# Designing a nanobody against the bacterial ribonuclease P protein

Target, the protein component of bacterial ribonuclease P: MSTLNFPKSARLLRPAEFKNVFNDPVRFSRNGVIVLARKTASGTARVGLAVAKKHVKRAHERNRIKRLARETFRLHPVRNCGMDCVVLVRHGVAEASNEELRTALNAAWKRLFEQCAAS

Starting nanobody: QVQLQESGGGLVEAGGSLRLSCLGSGLDDRYINVGWFRQAPGKEREFVASILLDLGLINYADSVKGRFTISRDNAKNTVYLQMSSLKPEDTAVYYCAGIRVSGERVWGQGTQVTVSS

Predicted starting complex, target first:
């Protein structure tokens, strides 16, 4: 497994796959970061990044949030769980520091990992 | 503080139509997602339809595709479920449900839909 990369197989790419997460998700929210997820029959996690321009106007801030989400996901054991995940944001999330965002994202991955592992 | 209230349930003949409404204070700014679930007697609650409010993304359970339509009236802060071509197997208590921006799942009280042959 290429554990240091964020491969296409770990990304939610199709609209239908993206939509299915919202049917009845496991849910996490902290500091303007929202993560929704659905268990799948797959042996690996996939993540979609829905950092809407409506909530984060500046492109470099959207890219910062996306980068932190990818980095934290790539480095977390949750990537080996059968989960499809979507990262969303609220207004004001860009005011959070990198450390605050990493903390929120890692808390989300931990919550999802507990759902996967505890079953 | 947001309460979801369903209305529009009732008795209808097979092939008929009903429109369910989900009225809730704060739907526009307090919810990520709003949708409909149903529970038939002796069965587990199942997903019917949902709308992701910021992006307008809509999803339906396979069993209702082509017959049910979810929509939103921004002026009335209401989400609707238009049900057409109703079948006896659609008989259930229908629940409006939302996911708040806090991550909290919120349920309405439910409205009975009964489809007779």
């Amino acid at each position: 497994m290429s554990t240091l990369n964020f491969p296409k197989s770990a990304r939610l790419l199709r609209p239908a796959e993206f939509k299915n997460v919202f049917n009845d998700p496991v849910r996490f929210s902290r500091n303007g970061v929202i993560v929704l997820a659905r268990k799948t029959a797959s042996g690996t996690a996939r993540v979609g990044l829905a950092v809407a321009k409506k909530h984060v106007k500046r492109a470099h801030e959207r890219n910062r949030i996306k980068r932190l989400a990818r980095e934290t996901f790539r480095l977390h054991p949750v990537r080996n769980c059968g989960m499809d995940c979507v990262v969303l944001v609220r207004h004001g999330v860009a005011e959070a520091s990198n450390e605050e965002l990493r903390t929120a994202l890692n808390a989300a991955w931990k919550r999802l990992f507990e759902q996967c592992a505890a079953s | 503080q947001v309460q979801l209230q369903e209305s529009g349930g009732g008795l209808v003949e097979a092939g008929g139509s009903l429109r369910l409404s989900c009225l809730g204070s704060g739907l526009d700014d307090r919810y990520i997602n709003v949708g409909w679930f149903r529970q038939a007697p002796g069965k587990e609650r199942e997903f019917v339809a949902s709308i992701l409010l910021d992006l307008g993304l809509i999803n339906y359970a396979d069993s209702v595709k082509g017959r049910f339509t979810i929509s939103r009236d921004n002026a009335k802060n209401t989400v609707y479920l238009q049900m057409s071509s109703l079948k006896p197997e659609d008989t259930a208590v229908y629940y409006c449900a939302g996911i708040r921006v806090s991550g909290e799942r919120v349920w309405g009280q439910g409205t009975q839909v009964t489809v007779s042959s």

The site spans a target helix carrying F18, K19 and F22, strands carrying R27, S29 and I34, and loops carrying D24, K54, H55 and R90. The binder's CDR2 lies against the helix and reaches target K54 and H55, while CDR3 makes backbone hydrogen bonds to target R27 and S29.

Every structure and outcome here is a computed prediction, and none has been measured. Residues are numbered sequentially along each chain, not by an antibody scheme. Mutations are always in the binder, and each mutant is built from and compared with the current lead, initially the starting nanobody.

## 1. R105G

R105G ranks far worse. In CDR3, binder R105 forms a salt bridge with target D24, although it also lies near the positive target R27. With glycine, no reliable complex is predicted. Losing the long, charged side chain and loosening the backbone may both contribute.

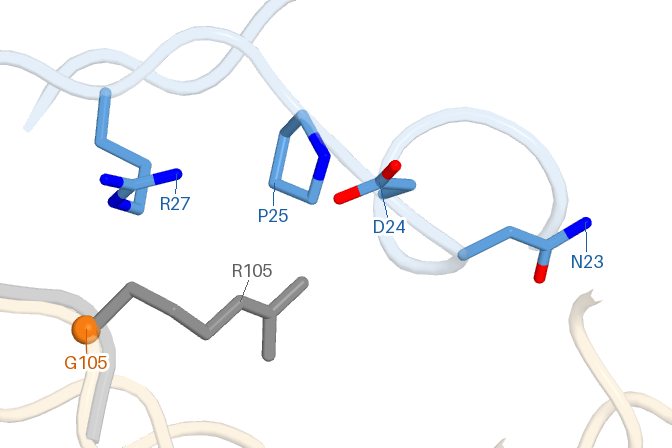
R105G overlaid on the earlier pose near target D24 and R27, with the old side chain gray, the new one orange and target residues blue. Only one of the repeated predictions is pictured each time, with dashes for its possible hydrogen bonds; only those that persist from model to model count as bonds in the text.

## 2. L55F and G103A

With L55F and G103A, the mutant ranks far better and becomes the current lead. In CDR2, binder L55 has no consistent contact, whereas phenylalanine rests against target A50, V51 and A52. In CDR3, alanine keeps the backbone hydrogen bond to target R27 and adds packing against R27 and F28.

Either added nonpolar contact could explain the gain. Binder R105 loses its salt bridge here, so that bond is not indispensable.

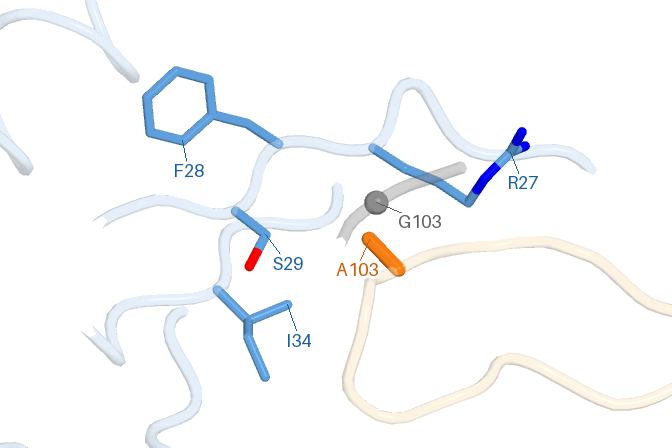
G103A beside target R27, F28 and S29.

## 3. I32V, F55L, V101T and E104P

The combination of I32V, F55L, V101T and E104P ranks far worse. The mutations alter binder side chains that meet target I34, A50 to A52, R90 and, marginally, R27, respectively. The binder no longer docks convincingly. Giving up the packing at position 55 or straining CDR3 with proline are plausible causes, but cannot be separated.

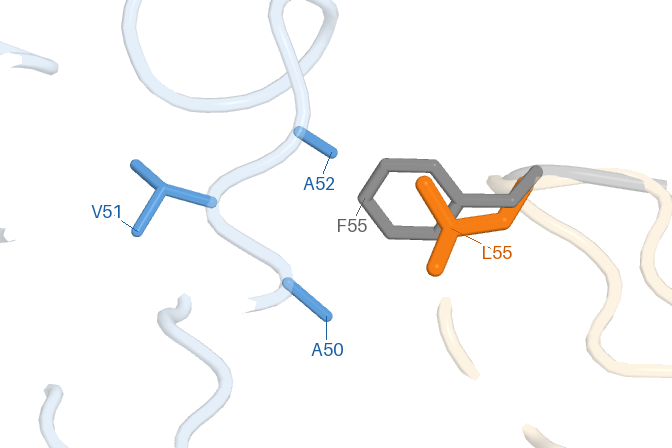
F55L superimposed on the earlier pose near target A50, V51 and A52.

## 4. D28N, I99L, V101L and R105K

D28N, I99L, V101L and R105K together rank far worse. In the current lead, binder D28 hydrogen-bonds through backbone to target K54, and R105 bonds to the backbone of target N23. Binder I99 lies against target P25, R27 and L36, and V101 against R90. No dependable pose remains. Each mutation is conservative, yet changes in branching and reach may add up.

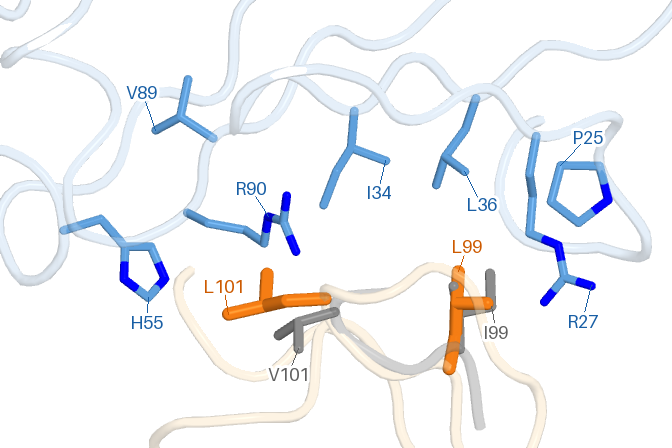
I99L and V101L among target P25, R27, L36 and R90.

## 5. L57M

L57M ranks about the same, and the current lead stays. In CDR2, leucine contacts target F18, while methionine reaches both F18 and K19. Either flexible hydrophobic side chain appears to suit this helix, and the extra contact brings no evident benefit.

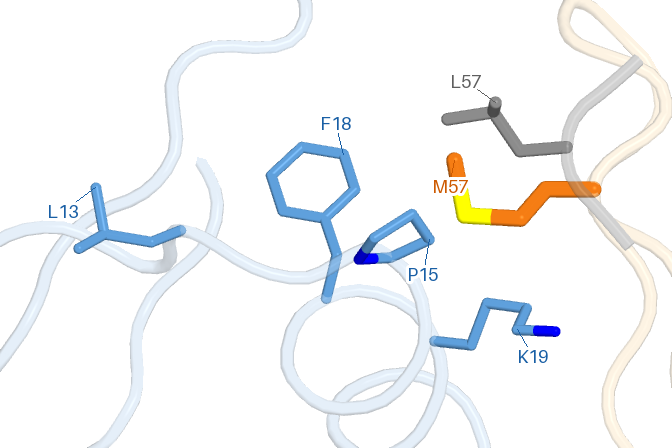
L57M next to target F18 and K19.

## 6. I32V and N33L

The CDR1 pair I32V and N33L ranks better and is carried forward. Valine only grazes target I34, L36 and L88, where isoleucine packs against I34. Leucine, like the asparagine it replaces, meets target F22, and binder L57 gains contact with target P15. A hydrocarbon probably suits the F22 ring better than a polar amide does, though neither mutation is tested alone.

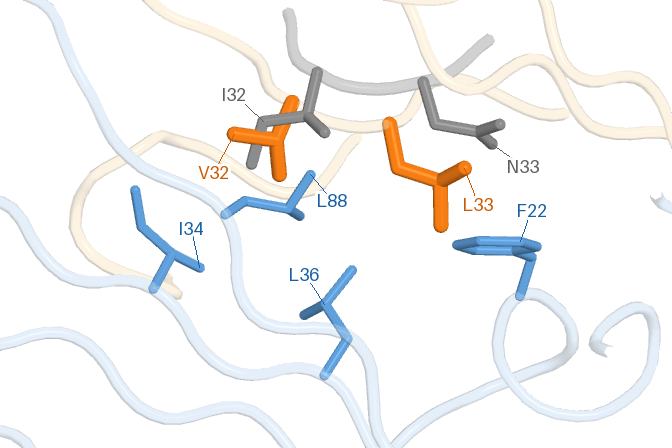
I32V and N33L facing target F22, I34, L36 and L88.

## 7. L33H, D54S, I58E and S102K

Introducing L33H, D54S, I58E and S102K gives a mutant that ranks far worse, with no credible docking. Histidine replaces the leucine on target F22, and serine replaces an aspartate that contacts target A52 and hydrogen-bonds to H55. Binder I58 and S102 only brush the target, so the first two mutations are the more obvious suspects, although the new charges could also matter.

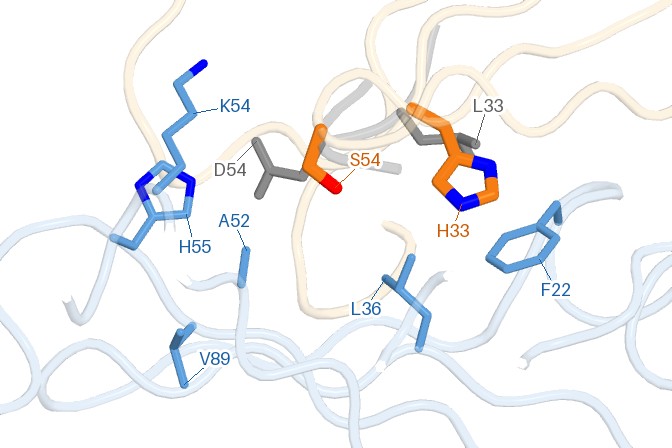
L33H and D54S placed on the earlier pose near target F22, A52 and H55.

## 8. V32D and F55Y

V32D with F55Y ranks far worse. Aspartate puts a charge where binder V32 skirts the hydrophobic target residues I34, L36 and L88. Tyrosine adds a hydroxyl to the ring lying on target A50 to A52. The predicted complex becomes uncertain, perhaps because burying either polar group costs its bonds to water.

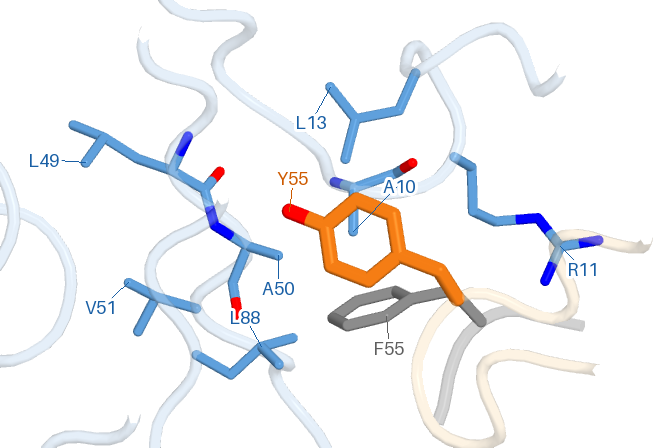
F55Y overlaid on the earlier pose beside target A50, V51 and L88.

## 9. L57M and V101D

L57M and V101D leave the ranking essentially unchanged, and neither is kept. Binder position 57 trades target P15 for F18. Aspartate at 101 preserves valine's backbone hydrogen bond to target S29 and its packing on R90, and also touches I34. Despite the opposite charges, no salt bridge with R90 appears.

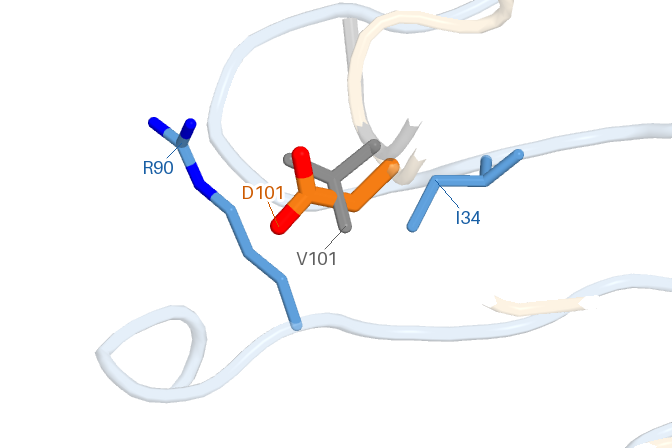
V101D beside target I34 and R90.

## 10. L57T and S102A

The mutant carrying L57T and S102A ranks worse. Threonine still meets target P15, and alanine, like serine, hardly reaches target S29. However, binder L52 loses contact with target F22, while N59 gains contact with F18. A shorter, more polar residue at 57 may unsettle CDR2 on the helix, though S102A could contribute.

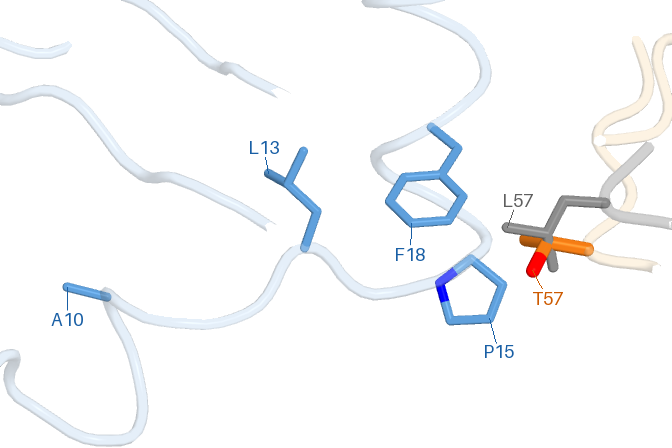
L57T near target P15 and F18.

## 11. V101D

On its own, V101D ranks level with the current lead and is set aside. Aspartate again retains the contacts with target S29 and R90 and adds I34. The position seems to tolerate a charge, perhaps because its hydrogen bond relies on backbone and a positive arginine lies nearby.

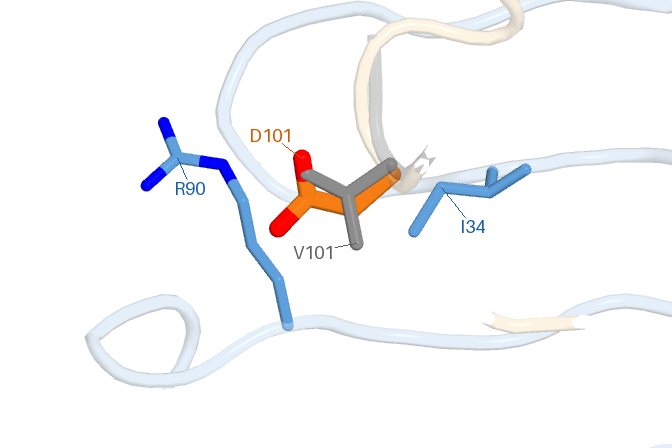
V101D alone, with target I34 and R90.

## 12. D29Y, D54Y, I58W and R105Y

D29Y, D54Y, I58W and R105Y yield a mutant that ranks far worse and has no trustworthy pose. Binder D29 and I58 have little or no target contact. The other mutations replace D54, which hydrogen-bonds to target H55, and R105, which in the current lead again pairs with target D24. With so many rings introduced together, the result cannot condemn an aromatic at any one position.

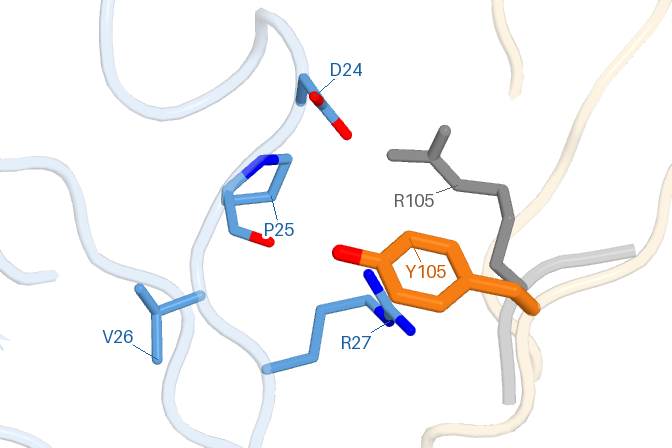
R105Y superimposed on the earlier pose near target D24 and R27.

## 13. L33I and I58V

L33I plus I58V ranks much as before, so neither is adopted. Isoleucine keeps the contact with target F22, and valine gives up a marginal one with P15. Binder F37, F47 and S50 now meet F22 while L52 leaves it, suggesting that this ring can be covered comparably well in different ways.

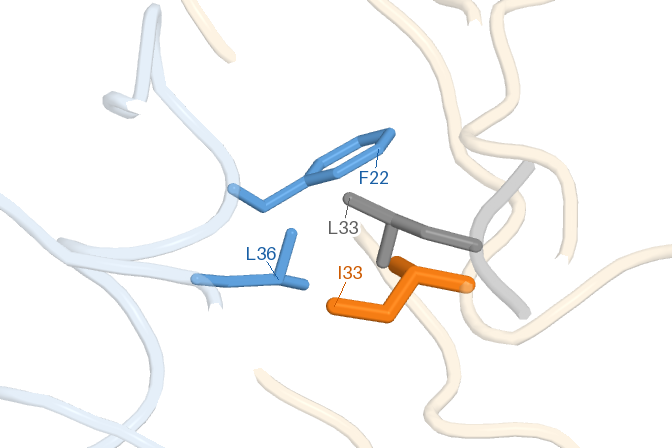
L33I beside target F22 and L36.

## 14. D28W and F55T

Combining D28W and F55T produces a mutant that ranks far worse. Tryptophan packs against target K54 and gains a backbone hydrogen bond there, where aspartate scarcely touches. Threonine, however, retains only target A52 from the A50 to A52 patch. A small polar residue probably covers this patch poorly, although the tryptophan may carry its own cost.

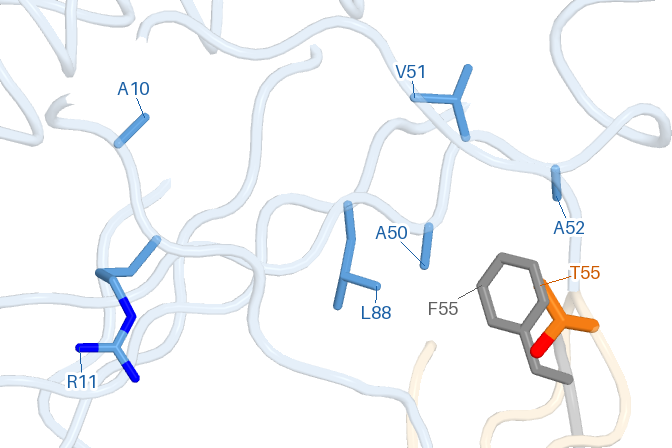
F55T facing target A50, V51 and A52.

## 15. D28A, F55I, N59G and V101D

The mutant with D28A, F55I, N59G and V101D ranks better and takes over as the current lead. Binder position 28 still only grazes target K54, isoleucine keeps just target A50, and glycine gives up asparagine's packing and hydrogen bond at target K19.

This time binder D101 forms a salt bridge with target R90, and binder D29 and Y31 gain backbone hydrogen bonds to R90. These bonds may explain the gain, but V101D alone is neutral, so its companions seem to matter. Position 55 evidently does not require a ring.

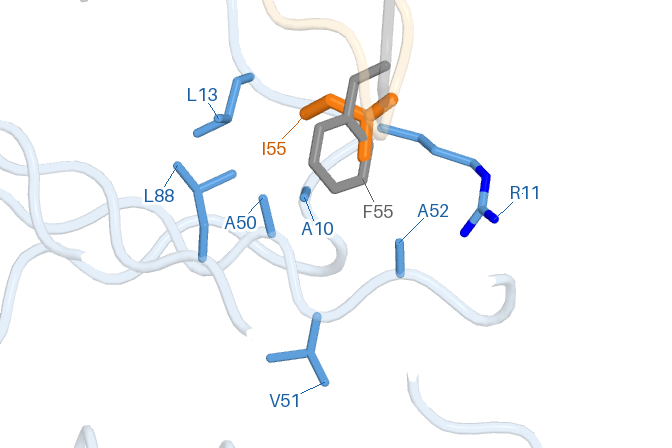
F55I near target A50, V51 and A52.

## 16. S50H and R105L

S50H paired with R105L ranks far worse. In CDR2, serine lies against target F22, whereas histidine meets F18 and K19. Binder F47 and L52 also leave F22, although F37 gains it. Leucine at 105 packs on target R27 but cannot form the salt bridge to D24. Either crowding at the helix or the loss of arginine could be responsible.

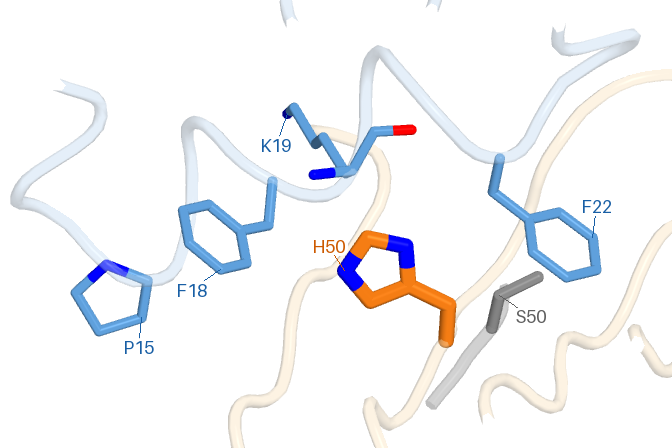
S50H beside target F18, K19 and F22.

## 17. D54W

D54W ranks better and is kept. Aspartate contacts target A52, hydrogen-bonds to H55 and forms a salt bridge with R90. Tryptophan instead spreads across target I34, K54, H55, L88, V89 and R90, and the neighboring binder I55 gains target F18 and A52.

The broad indole ring appears to fit among the hydrophobic residues and the hydrocarbon stems of lysine and arginine. This packing seems to outweigh the lost polar bonds, including those from binder D29 and Y31 to target R90.

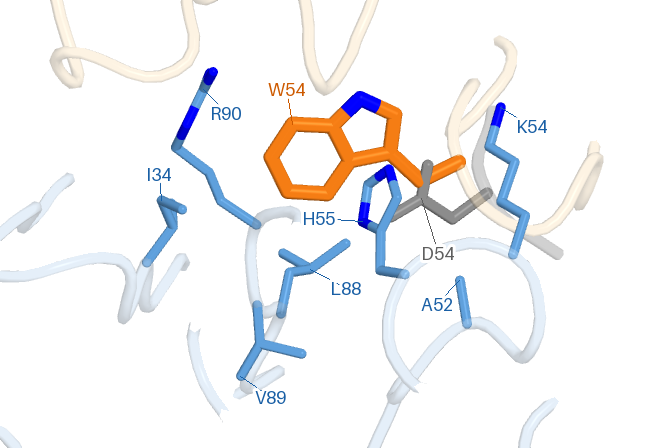
D54W among target I34, K54, H55, L88, V89 and R90.

## The final design

Mutant 17 is the best design overall. It ranks far better than the start and has a confidently predicted interface. Relative to the starting nanobody, it carries D28A, I32V, N33L, D54W, L55I, N59G, V101D and G103A.

Final sequence: QVQLQESGGGLVEAGGSLRLSCLGSGLADRYVLVGWFRQAPGKEREFVASILLWIGLIGYADSVKGRFTISRDNAKNTVYLQMSSLKPEDTAVYYCAGIRDSAERVWGQGTQVTVSS

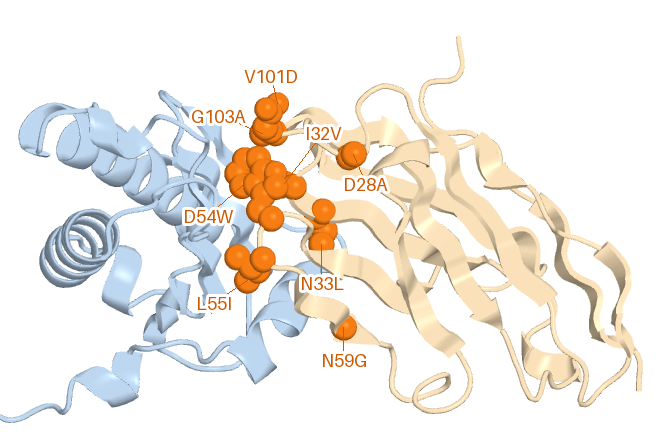
The final complex, with the target pale blue, the binder pale orange and side chains that differ from the start shown as orange spheres.

## What this target wants from a binder

The predictions favor broad hydrophobic coverage with a few polar anchors. The clearest single gain comes from tryptophan at binder position 54, between target I34, H55, L88 and R90. Beside it, position 55 suits phenylalanine or isoleucine against target A50 and its neighbors. Leucine or isoleucine at binder 33 covers target F22, supported by F47, S50 and L52, while leucine or methionine at 57 lies along the same helix.

In CDR3, binder I99 packs against target P25, R27 and L36, and positions 101 and 103 hydrogen-bond through backbone to target S29 and R27. The favored designs have alanine at 103 and valine or aspartate at 101, facing target R90. Arginine is best retained at binder 105, near target D24, since every mutant replacing it ranks far worse.

The predictions argue against polar replacements at binder 32, 33, 55 and 57, and against enlarging S50, although these warnings all come from combined mutations. Added contacts alone do not guarantee a better rank, and a salt bridge can be worth trading for a side chain that fits the surface well.